# Mutations in a nanobody designed against a BrnT family toxin

Target, a bacterial BrnT family toxin: MPDLRRSERLPWARPMLDNADAMEVLDWDFKEGDGIVKTYVWLKDFDYLMVLKKYPDGRRRLITSFWVEYQNTRRKLEKKYDRRIR

Starting nanobody (VHH): QVQLVESGGGLVQAGDSLRVSCAGSGFTFSDADMGWFRQAPGKEREFVASIDDEGDAFYADSVRGRFTISRDNAESMMYLQMNSLKPEDTAVYYCAADRNFSLDVYNPKNWDYWGQGTQVTVSS

Folding the sequences together gives this model.
């Protein structure tokens, strides 16, 4: 593995590539209260979240991404997943 | 039909305490995040406090340490205890509910349902 201090922005890139088939990833579409559809991609092994806006034509644009630090946020993500667009 | 009805507003003096209440109906109260917003004349509606379905509370910096949000799921009620009130707390206080588990509670657009508001006036 690369030196974590020298490659901190990359520490997830190599393990994710090596474990792509085994890594727990939840991805789903969710209709927000204002009617906007967002795509959530949650890399649970690393607690990393990407949120994208989904347009009617199917294109997606990244809105934000961040490390999930709080249990309250994890609980909310699980509840959104349970009510995902199927 | 979802309804949120606030009560308990009034006129008080600076330094006083006041408790406002919100009664919810028409939805499973225990499944929703609940919140308080306020709007002073000529200003935008602003976040005051929220309490999620697990009971975790968040506060705006301007009210932290003075206000306490709570909920009673058995009675479908939410409360805001406001201590050490200041004239700048004067506003219409709105109850809000979010059934979509929004990650950003500060934005009023992320809240599905709103009450009609209750006036709180704090005299100097």
């Amino acid at each position: 593995m690369p030196d974590l201090r020298r490659s901190e922005r990359l520490p997830w890139a190599r393990p994710m590539l090596d474990n792509a088939d085994a890594m727990e990833v939840l991805d789903w579409d969710f209709k927000e209260g204002d009617g906007i559809v967002k795509t959530y991609v949650w890399l649970k092994d690393f607690d990393y979240l990407m949120v994208l806006k989904k347009y009617p034509d199917g294109r997606r644009r990244l809105i934000t991404s961040f490390w999930v630090e709080y249990q309250n946020t994890r609980r909310k993500l699980e509840k959104k997943y349970d009510r995902r667009i199927r | 039909q979802v309804q949120l009805v606030e009560s308990g507003g009034g006129l008080v003096q600076a330094g006083d305490s006041l408790r406002v209440s919100c009664a919810g109906s028409g939805f499973t109260f225990s499944d929703a995040d609940m919140g308080w917003f306020r709007q002073a004349p000529g200003k935008e509606r602003e976040f005051v406090a929220s309490i999620d379905d697990e009971g975790d509370a968040f506060y705006a910096d301007s009210v932290r340490g003075r206000f306490t949000i709570s909920r009673d799921n058995a009675e479908s009620m939410m409360y805001l205890q406001m201590n050490s009130l200041k004239p700048e707390d004067t506003a219409v206080y709105y109850c809000a509910a979010d059934r979509n588990f929004s990650l950003d509670v500060y934005n009023p657009k992320n809240w599905d349902y709103w009450g009609q508001g209750t006036q709180v006036t704090v005299s100097s």

The target site comprises helical residues N72, T73, R75, K76, L77, K79, K80 and R83, strand residues F30, K31, E32, Y40, L49 and F66, and loop residue G33. Numbering is sequential along each chain and follows no antibody scheme. All structures and outcomes here are computed predictions, untested by experiment.

Initially, binder D33 in CDR1 forms a salt bridge with target K76, the acidic residues of CDR2 pair with target R75 and K79, and CDR3 residues 99–103 lie along the helical part of the site. Every mutation is in the binder. Each variant is built on and compared with the baseline, the best design up to that point.

## D56→E/F58→Y/R99→G

This variant is expected to hurt severely, and it cannot be placed reliably on the target. In the baseline, CDR2 residues D56 and F58 pair with target R75 and touch target N72, respectively, while R99 in CDR3 makes a backbone hydrogen bond with target R83. Glycine could loosen that loop, but the three effects cannot be separated.

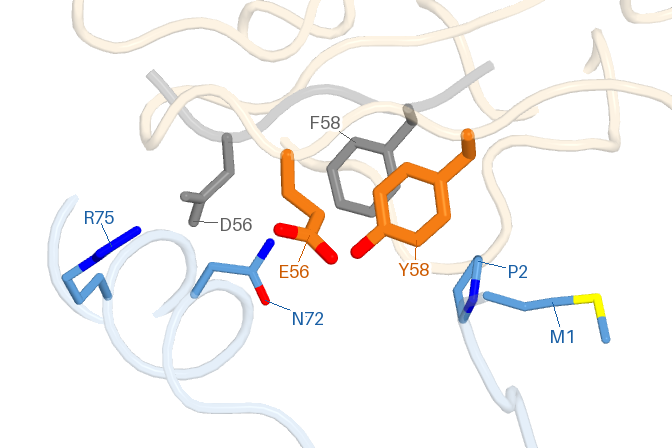
F58→Y and D56→E near target N72 and R75, with old side chains gray, new ones orange and target residues blue. Dashes in these pictures mark polar contacts in a single prediction; the text counts only contacts that most of the models share.

## F101→W

The predicted effect is positive, and this variant becomes the baseline. Like phenylalanine, tryptophan at this CDR3 position rests against target K76, K79, K80 and R83. Its larger ring probably covers more of the hydrocarbon stems of these basic side chains and may offer better cation–π interactions.

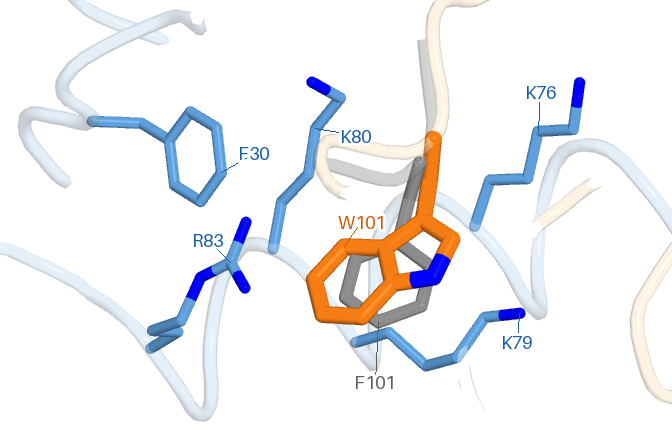
F101→W among target F30, K76, K79, K80 and R83.

## D52→N/S102→Y/V105→I

The combination is predicted to be highly damaging, with no dependable binding geometry. It removes the charge through which CDR2 residue D52 pairs with target R75. It also enlarges two CDR3 residues: S102, which has a backbone hydrogen bond with target K76, and V105, which grazes that lysine. Charge loss or crowding could be responsible.

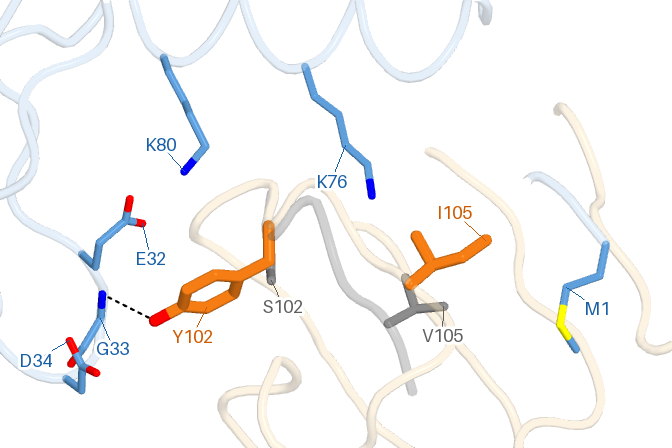
S102→Y and V105→I near target E32, G33, K76 and K80.

## D56→Q/W101→D/S102→W

These mutations are expected to hurt greatly and leave the docking uncertain. Glutamine cannot keep the salt bridge to target R75, and tryptophan adds considerable bulk at position 102. Aspartate at 101 complements the surrounding charge but gives up the broad ring, which may matter more.

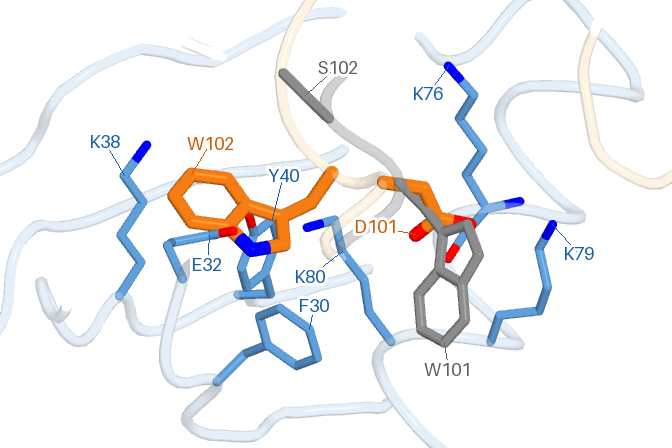
S102→W and W101→D laid onto the earlier pose, near target F30, Y40, K76, K79 and K80.

## D53→Y/D56→E/S102→K

The predicted effect is negative, and the binder shifts. In CDR2, Y53 exchanges a salt bridge with target K79 for contact with target R83, while E56 pairs with both R75 and K79. K102 keeps the backbone bond to target K76.

Elsewhere, binder E54 moves from R75 toward K79, and binder N100 gains a hydrogen bond to the target G33 backbone. The D52–R75 and R99–R83 links between binder and target disappear. The new interactions apparently do not offset the losses.

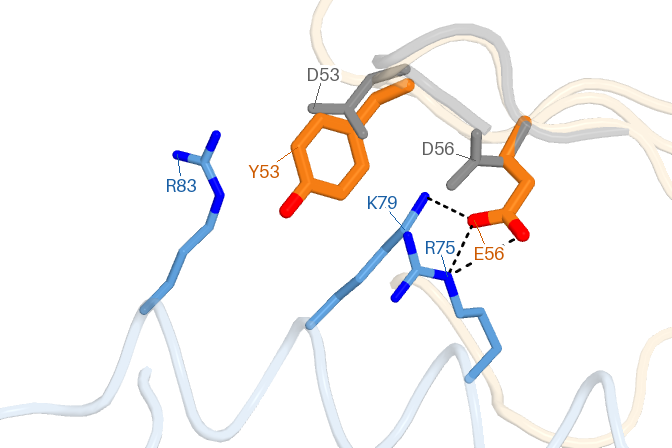
D56→E and D53→Y near target R75, K79 and R83, with the old binder laid onto the new pose.

## D33→L/N100→R/L103→S

A strongly negative effect is predicted, and no trustworthy complex emerges. Leucine removes the CDR1 salt bridge with target K76. In CDR3, arginine brings positive charge to where N100 touches target F30 and hydrogen-bonds with K80 and R83, and serine shrinks the nonpolar contact of L103 with target K76 and L77. Any of these could contribute.

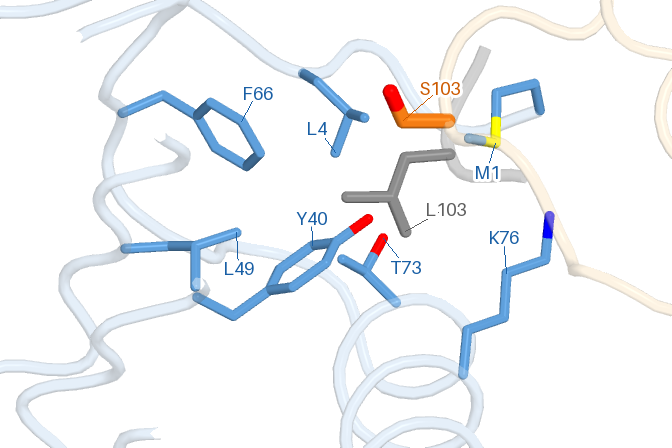
L103→S laid onto the earlier pose, near target Y40, L49, F66, T73 and K76.

## E54→I/F58→K/W101→Y

This variant is predicted to be very damaging. The binder shifts, and its N100 loses a hydrogen bond to target R83. I54 still touches target R75 but cannot retain the glutamate's salt bridge, while Y101 keeps the tryptophan's partners. Position 58 has no persistent contact before or after, although a lysine there may be unwelcome near so basic a surface.

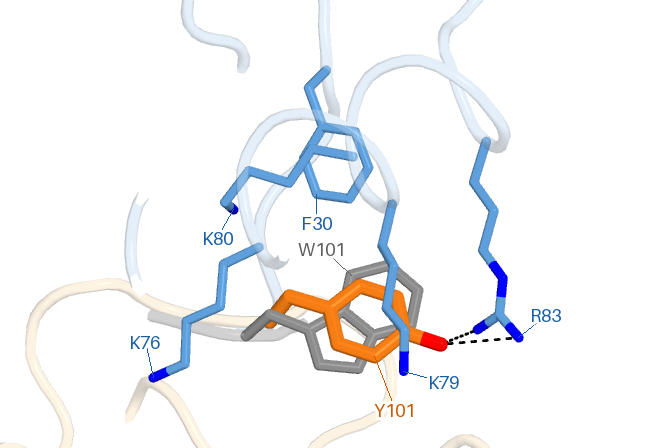
W101→Y among target F30, K76, K79, K80 and R83.

## D52→N/D53→E/F58→Y

These CDR2 mutations are expected to hurt substantially. N52 trades the salt bridge with target R75 for a hydrogen bond to target N72, which Y58 also bonds. E53 preserves the pairing with target K79. Both variants containing D52→N fare poorly, suggesting that this charge matters, but neither isolates it.

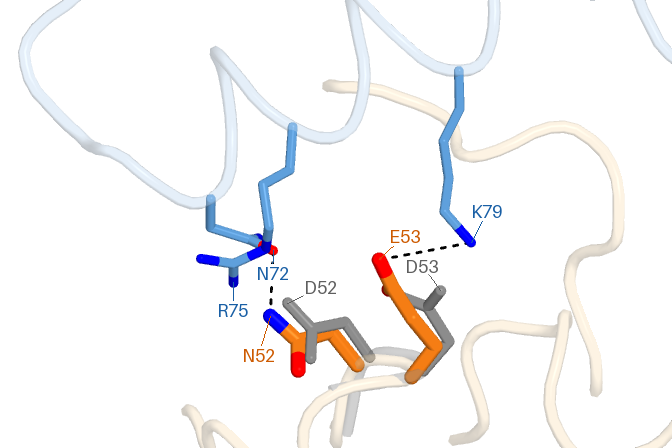
D52→N and D53→E near target N72, R75 and K79.

## L103→Y

This single mutation is predicted to be severely damaging, and the binder's position becomes uncertain. Leucine sits against target K76 and L77. A larger, rigid ring with a polar hydroxyl probably fits this space poorly.

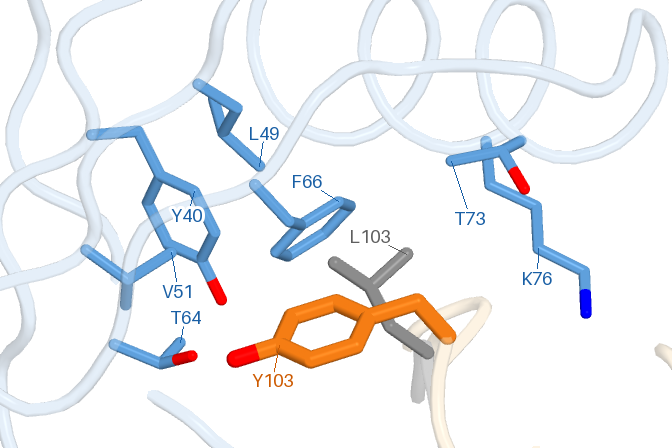
L103→Y near target Y40, L49, F66, T73 and K76.

## E54→N

The mutation is predicted to be tolerated, with no clear gain, so the baseline is unchanged. Asparagine stays against target R75 without the salt bridge, suggesting that the charge at position 54 is dispensable.

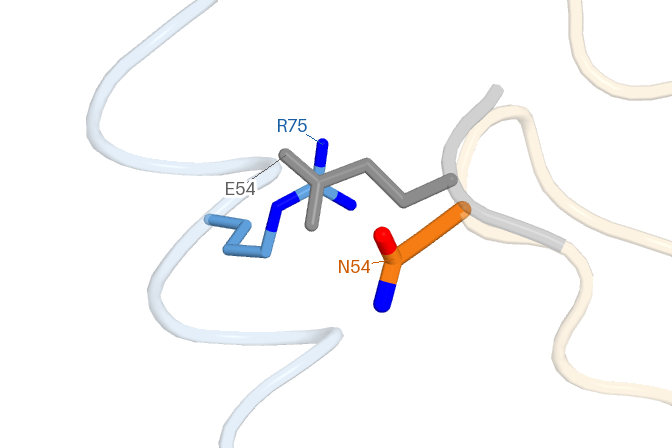
E54→N beside target R75.

## D53→F/N100→E/W101→Y

The predicted effect is strongly negative, without a credible docked structure. The variant removes the salt bridge to target K79, replaces the amide near target F30, K80 and R83 with an acid, and reduces the ring at 101. Their individual contributions are unresolved.

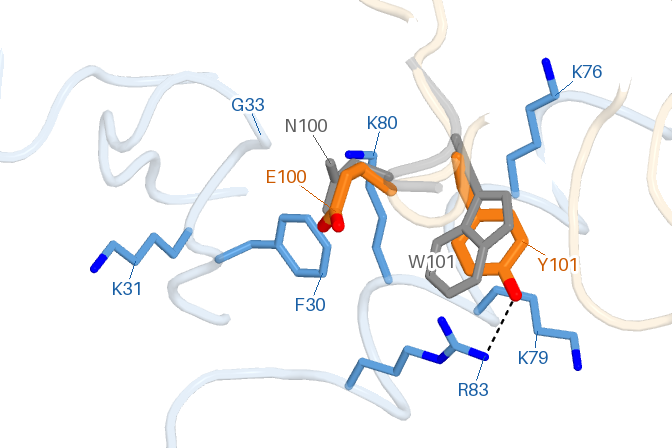
W101→Y and N100→E near target F30, K79, K80 and R83.

## D53→F/R99→E/Y106→R

This set is expected to help and becomes the baseline. F53 gives up the salt bridge with target K79 but lies across R75, K76 and K79, while binder D31 in CDR1 takes over the ionic pairing with K79. E99 retains the backbone bond to target R83 and may suit the local positive charge better than arginine. CDR3 position 106 has no stable contact in either form.

No single mutation can be credited. D53→F also occurs in the preceding variant, so its companions evidently matter.

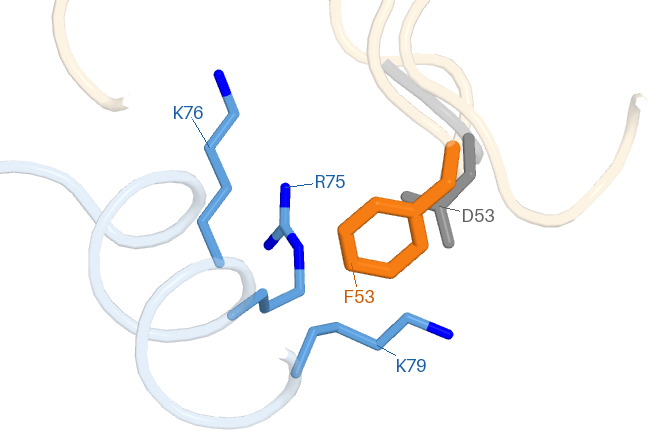
D53→F against target R75, K76 and K79.

## N110→L

The mutation is expected to hurt. This CDR3 asparagine has no lasting target contact, whereas leucine touches target D34, and binder W101 loses a contact it has in the baseline with target F30. A nonpolar group beside a carboxylate is probably a poor match.

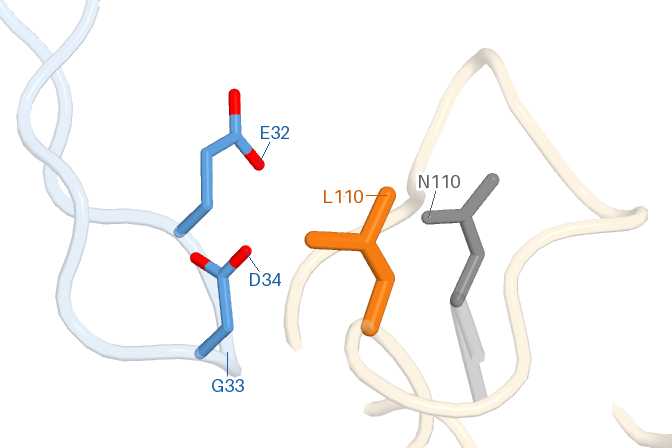
N110→L near target E32, G33 and D34.

## D56→T/S102→N/D112→E

These mutations are predicted to be advantageous, and all are carried into the baseline. T56 exchanges the salt bridge with target R75 for contact with target N72, which binder F58 now touches again. N102 preserves the backbone bond to target K76. In CDR3, the longer E112 settles against target G33, which aspartate only brushes. Closer fit at both spots may explain the gain.

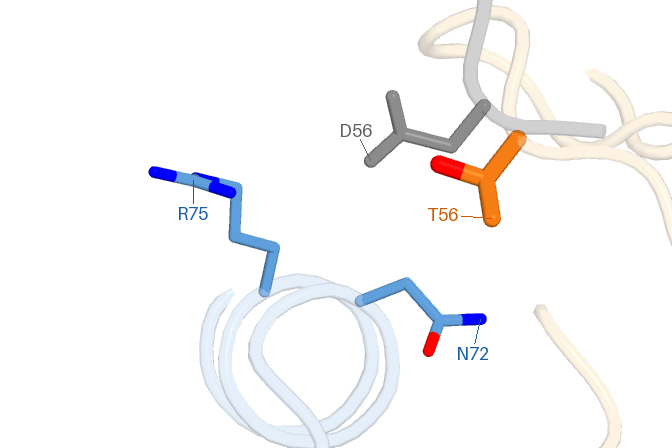
D56→T near target N72 and R75.

## N110→L on the updated baseline

The predicted effect is again negative. Leucine adds the same contact with target D34, this time with no accompanying loss. The loss of the target F30 contact is therefore unlikely to be the whole explanation for the earlier result.

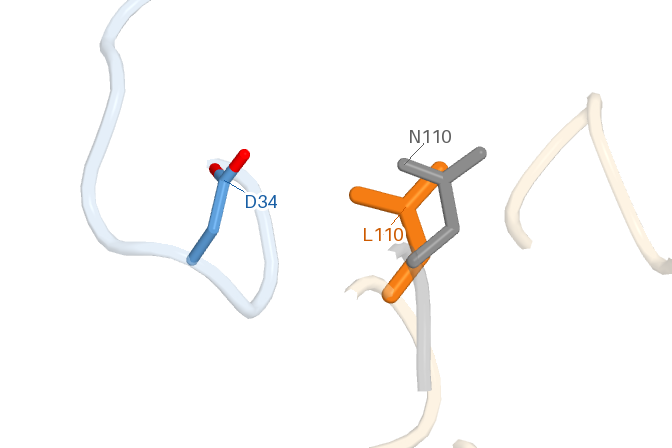
N110→L beside target D34.

## E54→N/N102→T/N110→L

The combination is predicted to be neutral and is not carried forward. N54 touches target R75 without a salt bridge, T102 keeps the backbone bond to K76, and L110 meets D34. Binder D52 gains contact with target K76, while binder F58 and L103 lose target N72 and K80, respectively. These contacts do not explain why L110 is tolerated here.

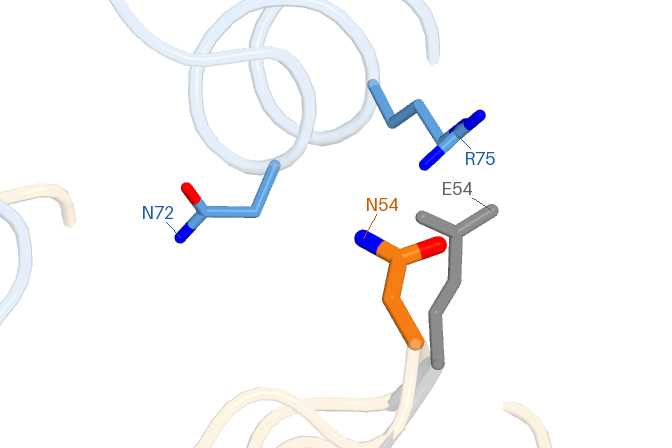
E54→N near target N72 and R75.

## D33→T/F58→H/V105→R

This variant is expected to hurt badly and yields no reliable placement. Threonine removes the salt bridge with target K76, arginine adds positive charge near that lysine, and histidine makes the ring against target N72 more polar. Poorer charge complementarity is a plausible cause.

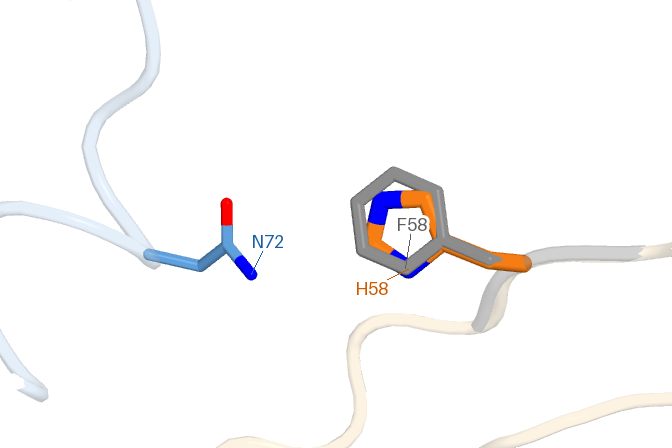
F58→H laid onto the earlier pose, beside target N72.

## E54→N/T56→E/N102→T

Together these mutations are predicted to be damaging. E56 keeps the contact with target N72 and forms a salt bridge with R75, as N54 loses its own. T102 retains the backbone bond to target K76. Moving the acid from 54 to 56 brings no apparent benefit.

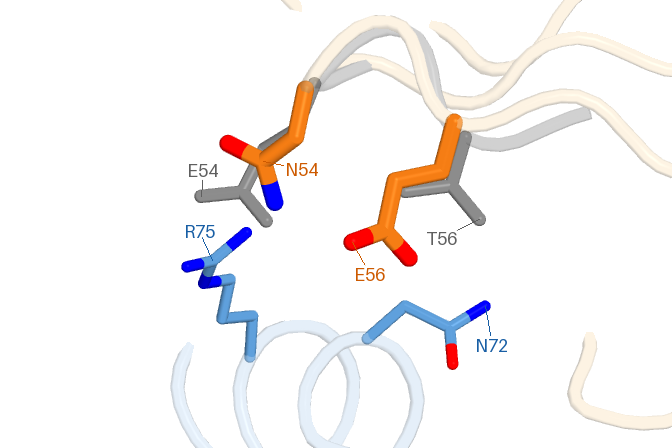
T56→E and E54→N near target N72 and R75.

## T56→E

Alone, this mutation is also expected to hurt. Glutamate touches target N72, as threonine does, and gains no salt bridge. The contacts show no clear cause, but every variant with E56 falls below its baseline, suggesting that a long acidic side chain is a poor fit.

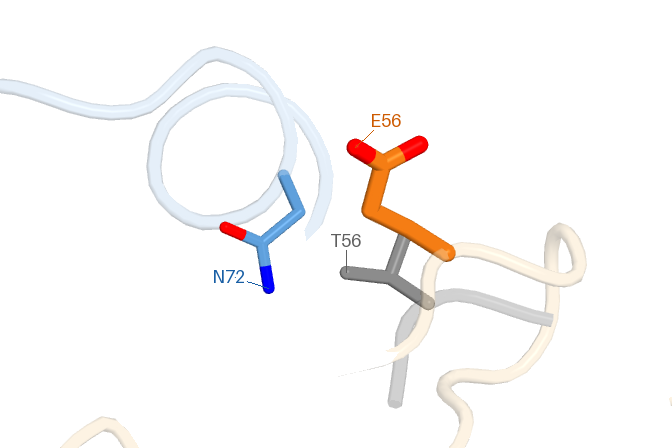
T56→E beside target N72.

## Final design

Best design: QVQLVESGGGLVQAGDSLRVSCAGSGFTFSDADMGWFRQAPGKEREFVASIDFEGTAFYADSVRGRFTISRDNAESMMYLQMNSLKPEDTAVYYCAADENWNLDVRNPKNWEYWGQGTQVTVSS

It carries D53→F/D56→T/R99→E/F101→W/S102→N/Y106→R/D112→E. It is predicted to be far better than the starting nanobody, and its interface is modelled with confidence.

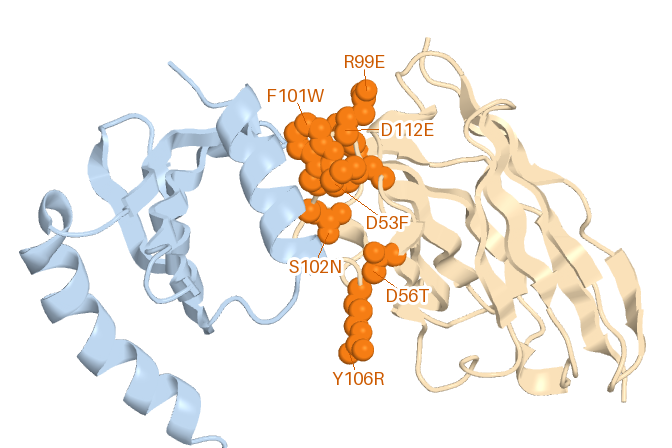
The final complex, with the target pale blue, the binder pale orange and side chains that differ from the start as orange spheres.

## What the predictions favor at this site

The predictions favor a binder that covers the stems of the target's basic residues as well as pairing with their charges. The best-supported choices are tryptophan at binder position 101, against target F30, K76, K79, K80 and R83, and leucine at 103, against K76 and K80. F53 extends aromatic coverage to R75, although its benefit is not isolated.

Binder D31 and D33 supply salt bridges to target K79 and K76, while position 54 accepts either glutamate or asparagine. Around target N72, the preferred design has a hydrogen-bonding D52, a compact T56 and an aromatic F58. Binder positions 99, 100 and 102 provide backbone hydrogen bonds to target R83, K80 and K76, with modest polar side chains at 100 and 102, and E112 reaches target G33.

The clearest mutations to avoid are L103→Y, T56→E and, on its own, N110→L. Removing the acid at 33 or 52, replacing F58 or N100, shrinking W101 and putting a ring at 102 are also suspect, though only tested in combinations. An added contact or salt bridge does not by itself imply stronger predicted binding.